Student: The target, a bacterial integron gene cassette protein, has a methionine on a strand at the binding site. What are we starting from?

Target: MSIREVESSILDLRLEDDMLETPGMCRYAAERMLYVANESNLEEPRANIEILVWRKASSTEKDIHYALKASSPDGKIIFNPNPSPLFPQYVGPVEKAPGYIPQMTVTKEIL

Starting binder, a 76-residue minibinder: MISPDIEIYDKDGEPITAEQLIELIKESGNHVEFYLFNPKTGEVYFITITLDPNDPDFKEEFEELLEIAIEIVEDN

Folding the sequences together gives this model.
Amino acid sequence: MSIREVESSILDLRLEDDMLETPGMCRYAAERMLYVANESNLEEPRANIEILVWRKASSTEKDIHYALKASSPDGKIIFNPNPSPLFPQYVGPVEKAPGYIPQMTVTKEIL
Amino acid sequence: MISPDIEIYDKDGEPITAEQLIELIKESGNHVEFYLFNPKTGEVYFITITLDPNDPDFKEEFEELLEIAIEIVEDN
Repeated sequence: MSIREVESSILDLRLEDDMLETPGMCRYAAERMLYVANESNLEEPRANIEILVWRKASSTEKDIHYALKASSPDGKIIFNPNPSPLFPQYVGPVEKAPGYIPQMTVTKEIL
Repeated sequence: MISPDIEIYDKDGEPITAEQLIELIKESGNHVEFYLFNPKTGEVYFITITLDPNDPDFKEEFEELLEIAIEIVEDN
């Protein structure tokens, strides 16, 4: 399975579910993308699918931002369709997403 | 079945506590890697956390990120 199959499935999800781009819904978006990516990731070699998490605190609130990263021999793609002030919307190769250093990554291990 | 207790293991596969992970971040300068295991599903998750241990809120931030990781593992 190629990274393109994961990408295609997430693009289809964006067309079907407008909540992916709705401000404040970034955790929902990342978890939906994770579910879809894992379903399209059934054949070998499988892509490595990570949830990326950023945290920013203010004096009164905490902002948590969530996105997805898929990695395979074919390439590495960041899926961040839900924008935030610190990490603007970006979907594309990891090499062209400078400054995206998450505080936490969460990866389901493939057994 | 009752909700699973999510288990924490270091990168060598040995059981580890949240307090010990905090010490590992301090020792490395800003970074820790570990596993979460969901015994209900049998799924293993690899977690990386990068935080500045000189931040006065460091422990609170780590505990919040760990809670988020556990929730992601429980929800999926």

Tutor: That methionine is M104. The binder's third strand pairs with its strand, while the binder's second helix lies over it. Every structure here, and every gain, loss or tie, is a computed estimate rather than a measurement.

Student: The first step makes the replacements F to S at position 46 and D to N at position 75. The strand's F46 pairs with target T107 and touches E109; the helix's D75 forms a salt bridge with target R27. Tell me if this compromises binding.

Tutor: No, predicted binding is intact, and without a gain the start remains the working design. S46 keeps the same partners, probably because strand pairing uses the backbone. N75 only grazes R27.

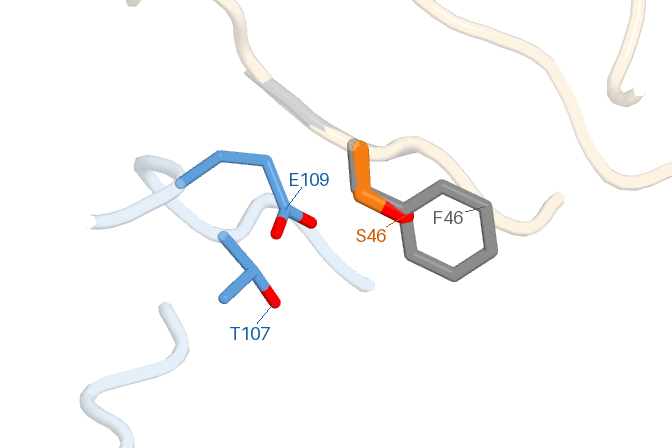
F to S at position 46 by target T107 and E109, with the old side chain gray, the new one orange and target residues blue. The close-ups each come from a single predicted structure, whose polar contacts are dashed; the text goes by what most predictions agree on, which may be fewer bonds.

Student: Next are Y to F at position 45, lying against target T107 and K108, and L to F at position 65, touching target M104. Is that an upgrade?

Tutor: Yes, a predicted upgrade, and both enter the working design. F45 keeps its neighbors, while F65 reaches target V53, R55 and Q103 as well as M104. The larger ring plausibly fills space under the helix, though neither replacement is tested alone.

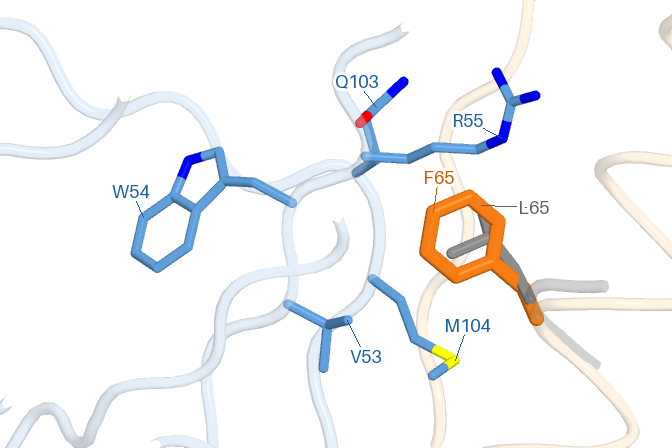
L to F at position 65, with target V53, W54, R55, Q103 and M104.

Student: The helix's E64 pairs with target R55 and K62 and touches target I64. Does E to M at position 64 enhance affinity?

Tutor: No, predicted affinity is comparable, so we keep E64. Methionine rests against target R55 and I64, perhaps making up in nonpolar contact what it loses in charge.

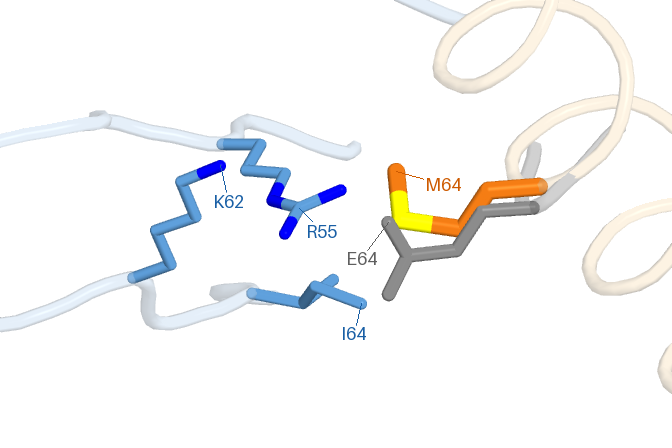
E to M at position 64, with target R55, K62 and I64.

Student: Farther along the helix, E71 forms a salt bridge with target R27. Does E to D at position 71 leave binding unchanged?

Tutor: Yes, essentially unchanged in the prediction, and E71 stays. The shorter acid still reaches R27, which suggests some freedom in length.

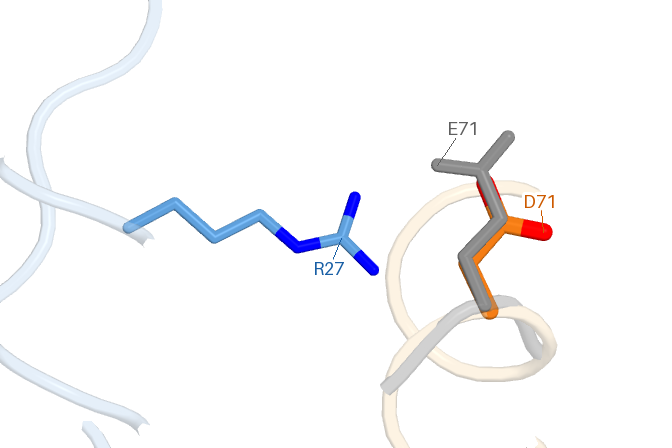
E to D at position 71, with target R27.

Student: Take F to Y at position 46, beside target T107 and E109, with A to I at position 69, against target M104. Better, worse or tie?

Tutor: Worse, as modelled, so both are dropped. Each keeps its partners, leaving the loss unexplained by contacts. Isoleucine may crowd M104, but the tyrosine could also be responsible.

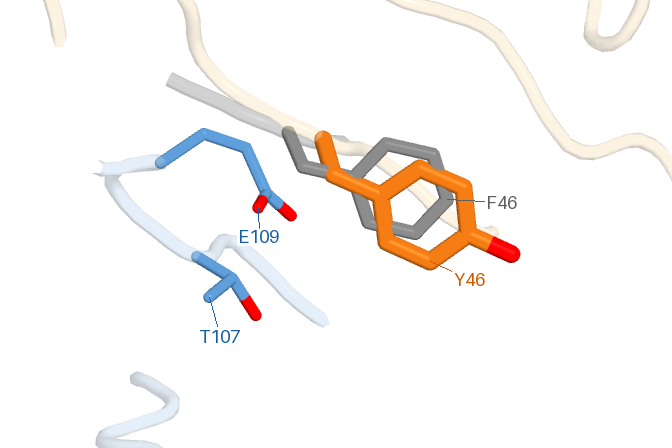
F to Y at position 46, with target T107 and E109.

Student: On the strand, F45 touches target T107 and K108, and I47 touches target M104 and V106. With F to L at position 45 and I to T at position 47, is binding better, worse or the same?

Tutor: It is predicted to be worse, and neither is kept. L45 trades T107 for V106, while the smaller, more polar T47 loses V106. Either could weaken the nonpolar cover over the target strand.

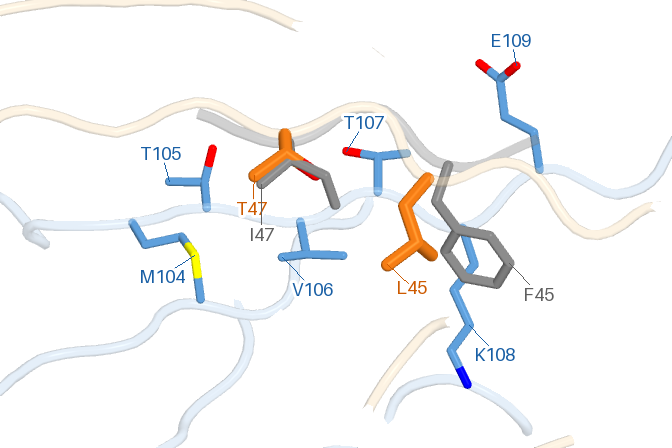
F to L at position 45 and I to T at position 47, with target M104 through E109.

Student: Tell me if F to I at position 45 alone, replacing that ring against target T107 and K108, compromises binding.

Tutor: Yes, computed binding suffers, so F45 stays. Isoleucine touches only V106, and binder N76 loses a hydrogen bond with target K108. A flat ring seems to suit the long stem of that lysine better.

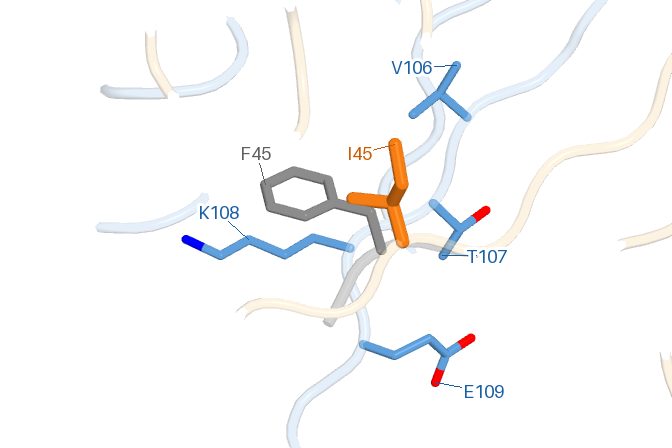
F to I at position 45, with target V106, T107, K108 and E109.

Student: Now T to N at position 48, which hydrogen-bonds to target T105, and F to E at position 65, which sits among target V53, R55, Q103 and M104. An upgrade?

Tutor: No, a large predicted downgrade, and both are discarded. N48 keeps only the backbone pairing. E65 gains a salt bridge with R55 but loses V53 and Q103, and binder E61 loses R55. Putting charge beside M104 is probably costly, though the lost threonine bonds may contribute.

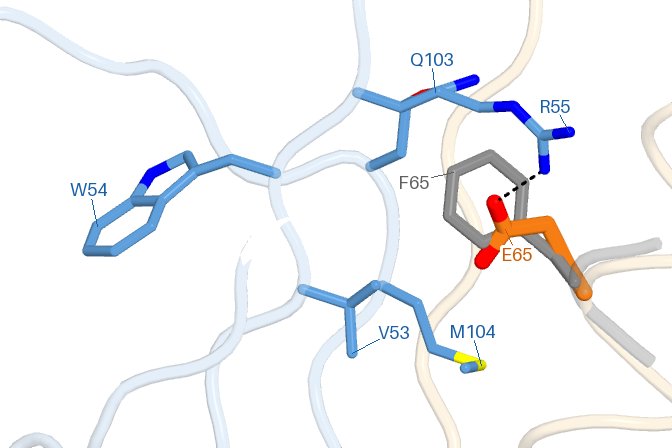
F to E at position 65, with target V53, W54, R55, Q103 and M104.

Student: The strand's E43 lies against target K108 and pairs with its charge. Does E to V at position 43 enhance affinity?

Tutor: No, it is comparable in the model, so E43 remains. Valine still touches K108, suggesting that the salt bridge adds little.

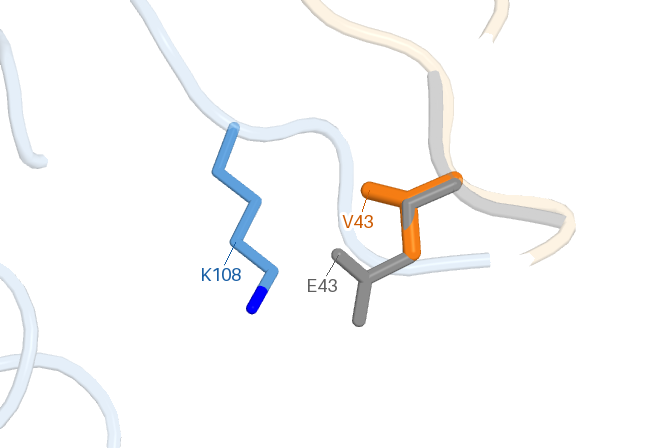
E to V at position 43, with target K108.

Student: D75 pairs with target R27 but sits near the like-charged target E31. Does D to N at position 75, by itself, leave binding unchanged?

Tutor: Yes, the prediction is about level, and we keep D75. Asparagine merely brushes both residues. Losing an attraction and a repulsion together may cancel out.

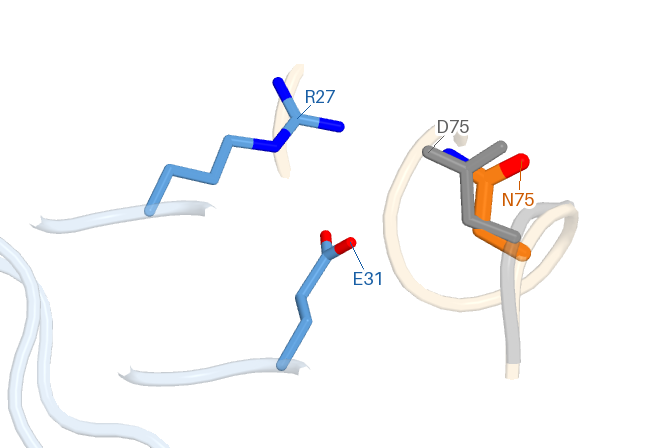
D to N at position 75, with target R27 and E31.

Student: V44 pairs its backbone with target E109 and rests against it. Tag V to H at position 44: better, worse or tie?

Tutor: A predicted tie, so V44 stays. Histidine preserves both interactions, as might be expected where the backbone does the bonding.

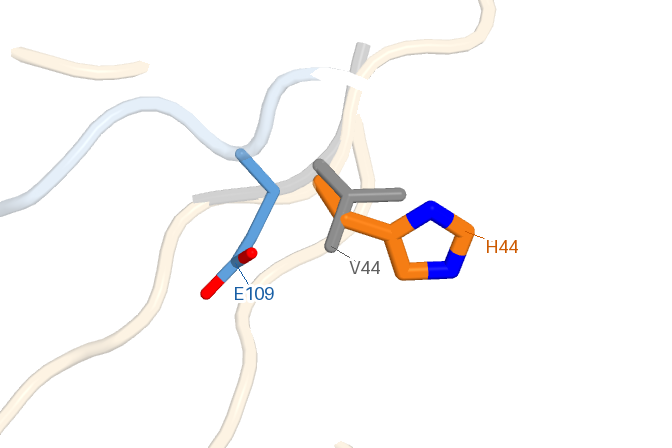
V to H at position 44, with target E109.

Student: Both E71 and D75 form salt bridges with target R27. Is E to W at position 71 with D to K at position 75 better, worse or the same?

Tutor: Worse, by the prediction, and neither is adopted. W71 leans on target R27 and E31, and K75 pairs with E31. That apparently fails to make up for leaving R27 without either acid.

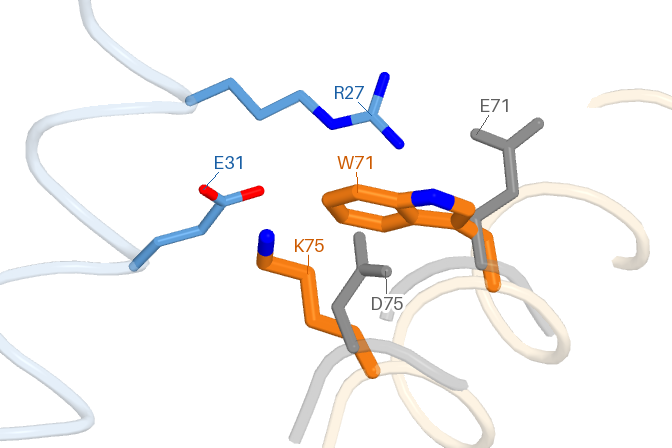
E to W at position 71 and D to K at position 75, with target R27 and E31.

Student: The helix's E61 touches target R55 and forms a salt bridge with it. Tell me if E to I at position 61 compromises binding.

Tutor: It doesn't; predicted binding strengthens, and I61 joins the working design. It touches R55 and target P102. Nearby, binder T50 meets target I101, binder L51 meets P102, and binder D55 hydrogen-bonds to target S58. A nonpolar side chain seems to settle this end against the target's loops, while binder E60 and E64 satisfy the arginine's charge.

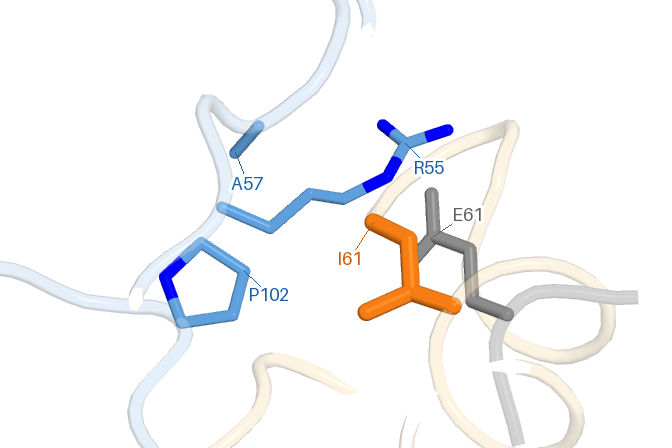
E to I at position 61, with target R55, A57 and P102.

Student: Then P to G at position 56, a loop residue grazing target S58, and E to L at position 60, which pairs with target R55 and K62. Is that an upgrade?

Tutor: No, a modelled downgrade, so both are dropped. Neither new residue holds a steady contact, and the recent contacts with target I101, P102 and S58 made by binder T50, L51 and D55 disappear. A floppier loop or the missing acid could be the cause.

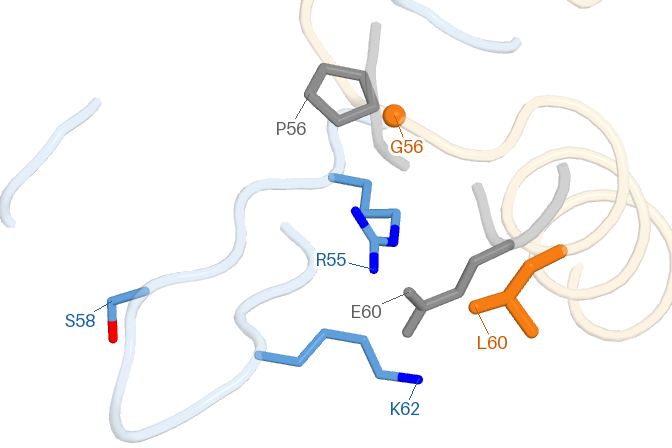
E to L at position 60 and P to G at position 56, with target R55, S58 and K62.

Student: Does E to F at position 71 alone, replacing the acid paired with target R27, enhance affinity?

Tutor: No, predicted affinity is diminished, and E71 stays. The ring touches R27 without complementing its charge, and those distant loop contacts vanish again. Since aspartate is tolerated here, negative charge seems to be what counts.

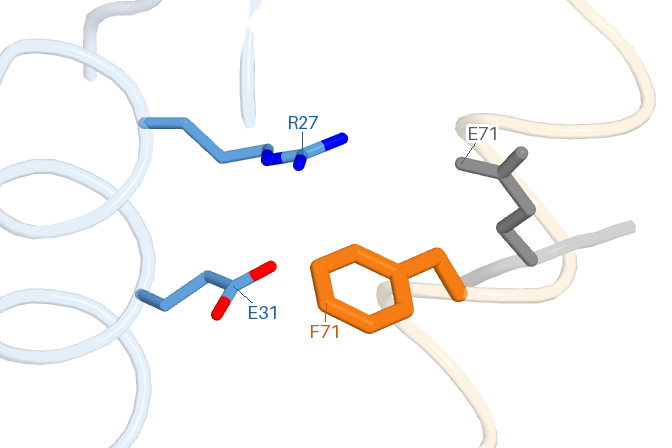
E to F at position 71, with target R27 and E31.

Student: Mid-strand, T48 hydrogen-bonds to target T105 and I49 touches target M104. Do T to L at position 48 and I to A at position 49 leave binding unchanged?

Tutor: No, computed binding falls sharply, and both are rejected. L48 retains only backbone pairing, A49 hardly reaches target Q103 or M104, and the loop contacts go too. Both large losses involve removing T48, but each also disturbs a neighbor of M104, so the blame cannot be separated.

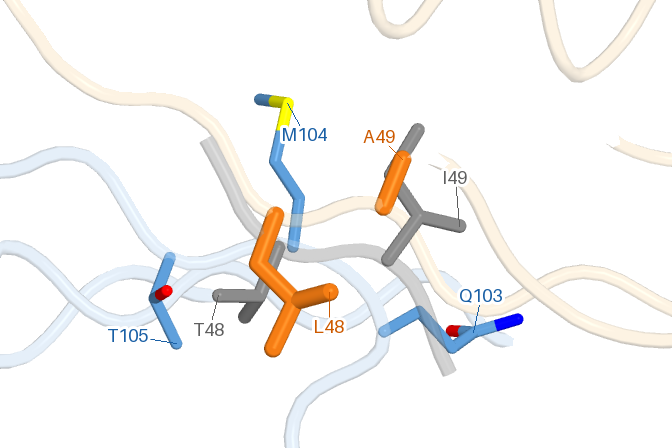
T to L at position 48 and I to A at position 49, with target Q103, M104 and T105.

Student: Binder E64 now pairs with target R55. Tag E to H at position 64: better, worse or tie?

Tutor: Worse in the prediction, so E64 remains. Histidine touches target I64 but leaves R55, and the loop contacts are lost. Methionine kept touching R55 and tied on an earlier design, so reaching that arginine may matter more than charge alone.

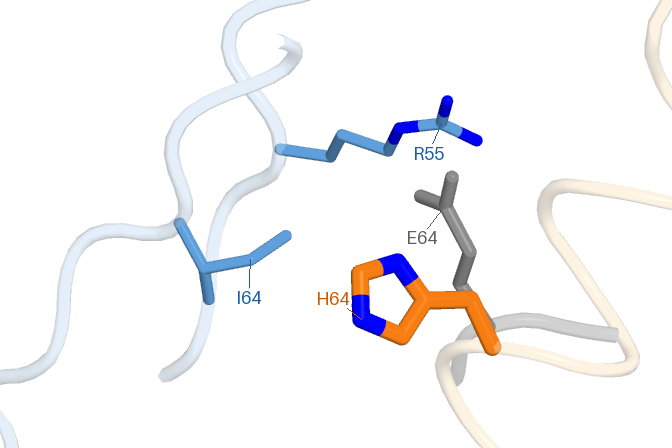
E to H at position 64, with target R55 and I64.

Student: The helix's I72 rests on target I51 and V106. Is I to M at position 72 better, worse or the same?

Tutor: About the same, as computed, and I72 stays. Methionine adds target Y66, while binder I68 loses target V53 and binder D75 loses its salt bridge with R27. These shifts may offset each other.

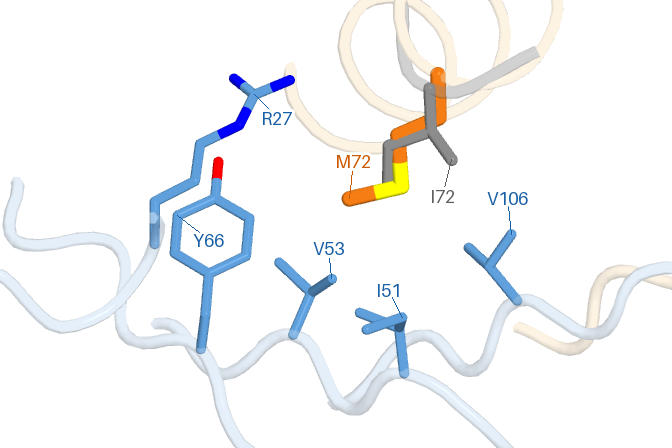
I to M at position 72, with target R27, I51, V53, Y66 and V106.

Student: Consider E to D at position 43, paired with target K108, and E to K at position 60, paired with target R55 and K62. Tell me if they compromise binding.

Tutor: No, predicted binding holds level, and neither is carried forward. D43 keeps its salt bridge. K60 sits near the like-charged R55 but hydrogen-bonds to the backbone of target T60, and binder D57 bonds to the backbone of target S59. Those may compensate, so an acid at 60 looks optional.

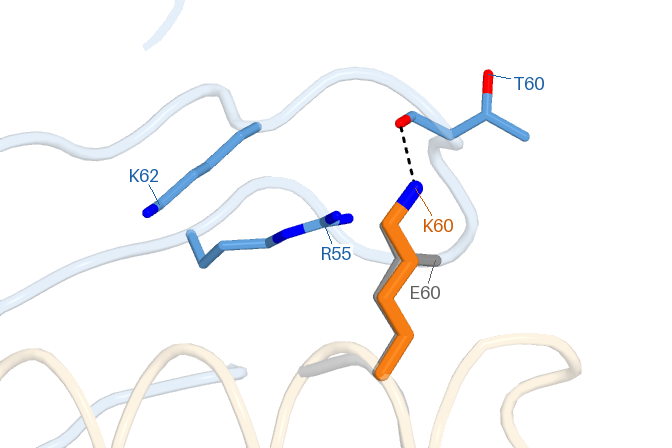
E to K at position 60, with target R55, T60 and K62.

Student: Which design comes out best?

Tutor: The one with Y to F at position 45, L to F at position 65 and E to I at position 61. It is predicted to bind far better than the start, with a confidently modelled interface.

Final binder: MISPDIEIYDKDGEPITAEQLIELIKESGNHVEFYLFNPKTGEVFFITITLDPNDPDFKEIFEEFLEIAIEIVEDN

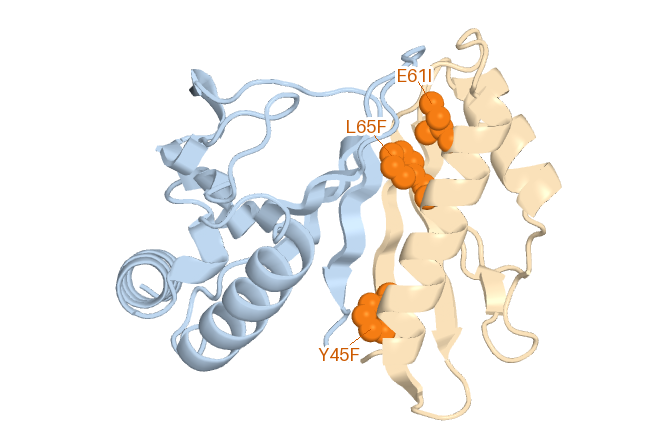
The final complex, with the target pale blue, the binder pale orange and side chains that differ from the start as orange spheres.

Student: So what does this target want?

Tutor: The predictions favor a binder strand paired along target Q103 to E109, with an aromatic ring at 45, threonine at 48 and nonpolar bulk at 47 and 49. From the helix, they favor isoleucine at 61 beside target P102, phenylalanine at 65 and a small residue at 69 by target M104, and nonpolar side chains at 68 and 72. Several of these preferences rest on paired replacements, and 68 on contacts alone.

At the edges, they favor an acid at 71 for target R27 and a side chain at 64 that reaches target R55, while binder positions 43, 44 and 75 tolerate the replacements tried singly. They argue against aliphatic residues at 45, rings at 71, and charge or lost bulk around M104.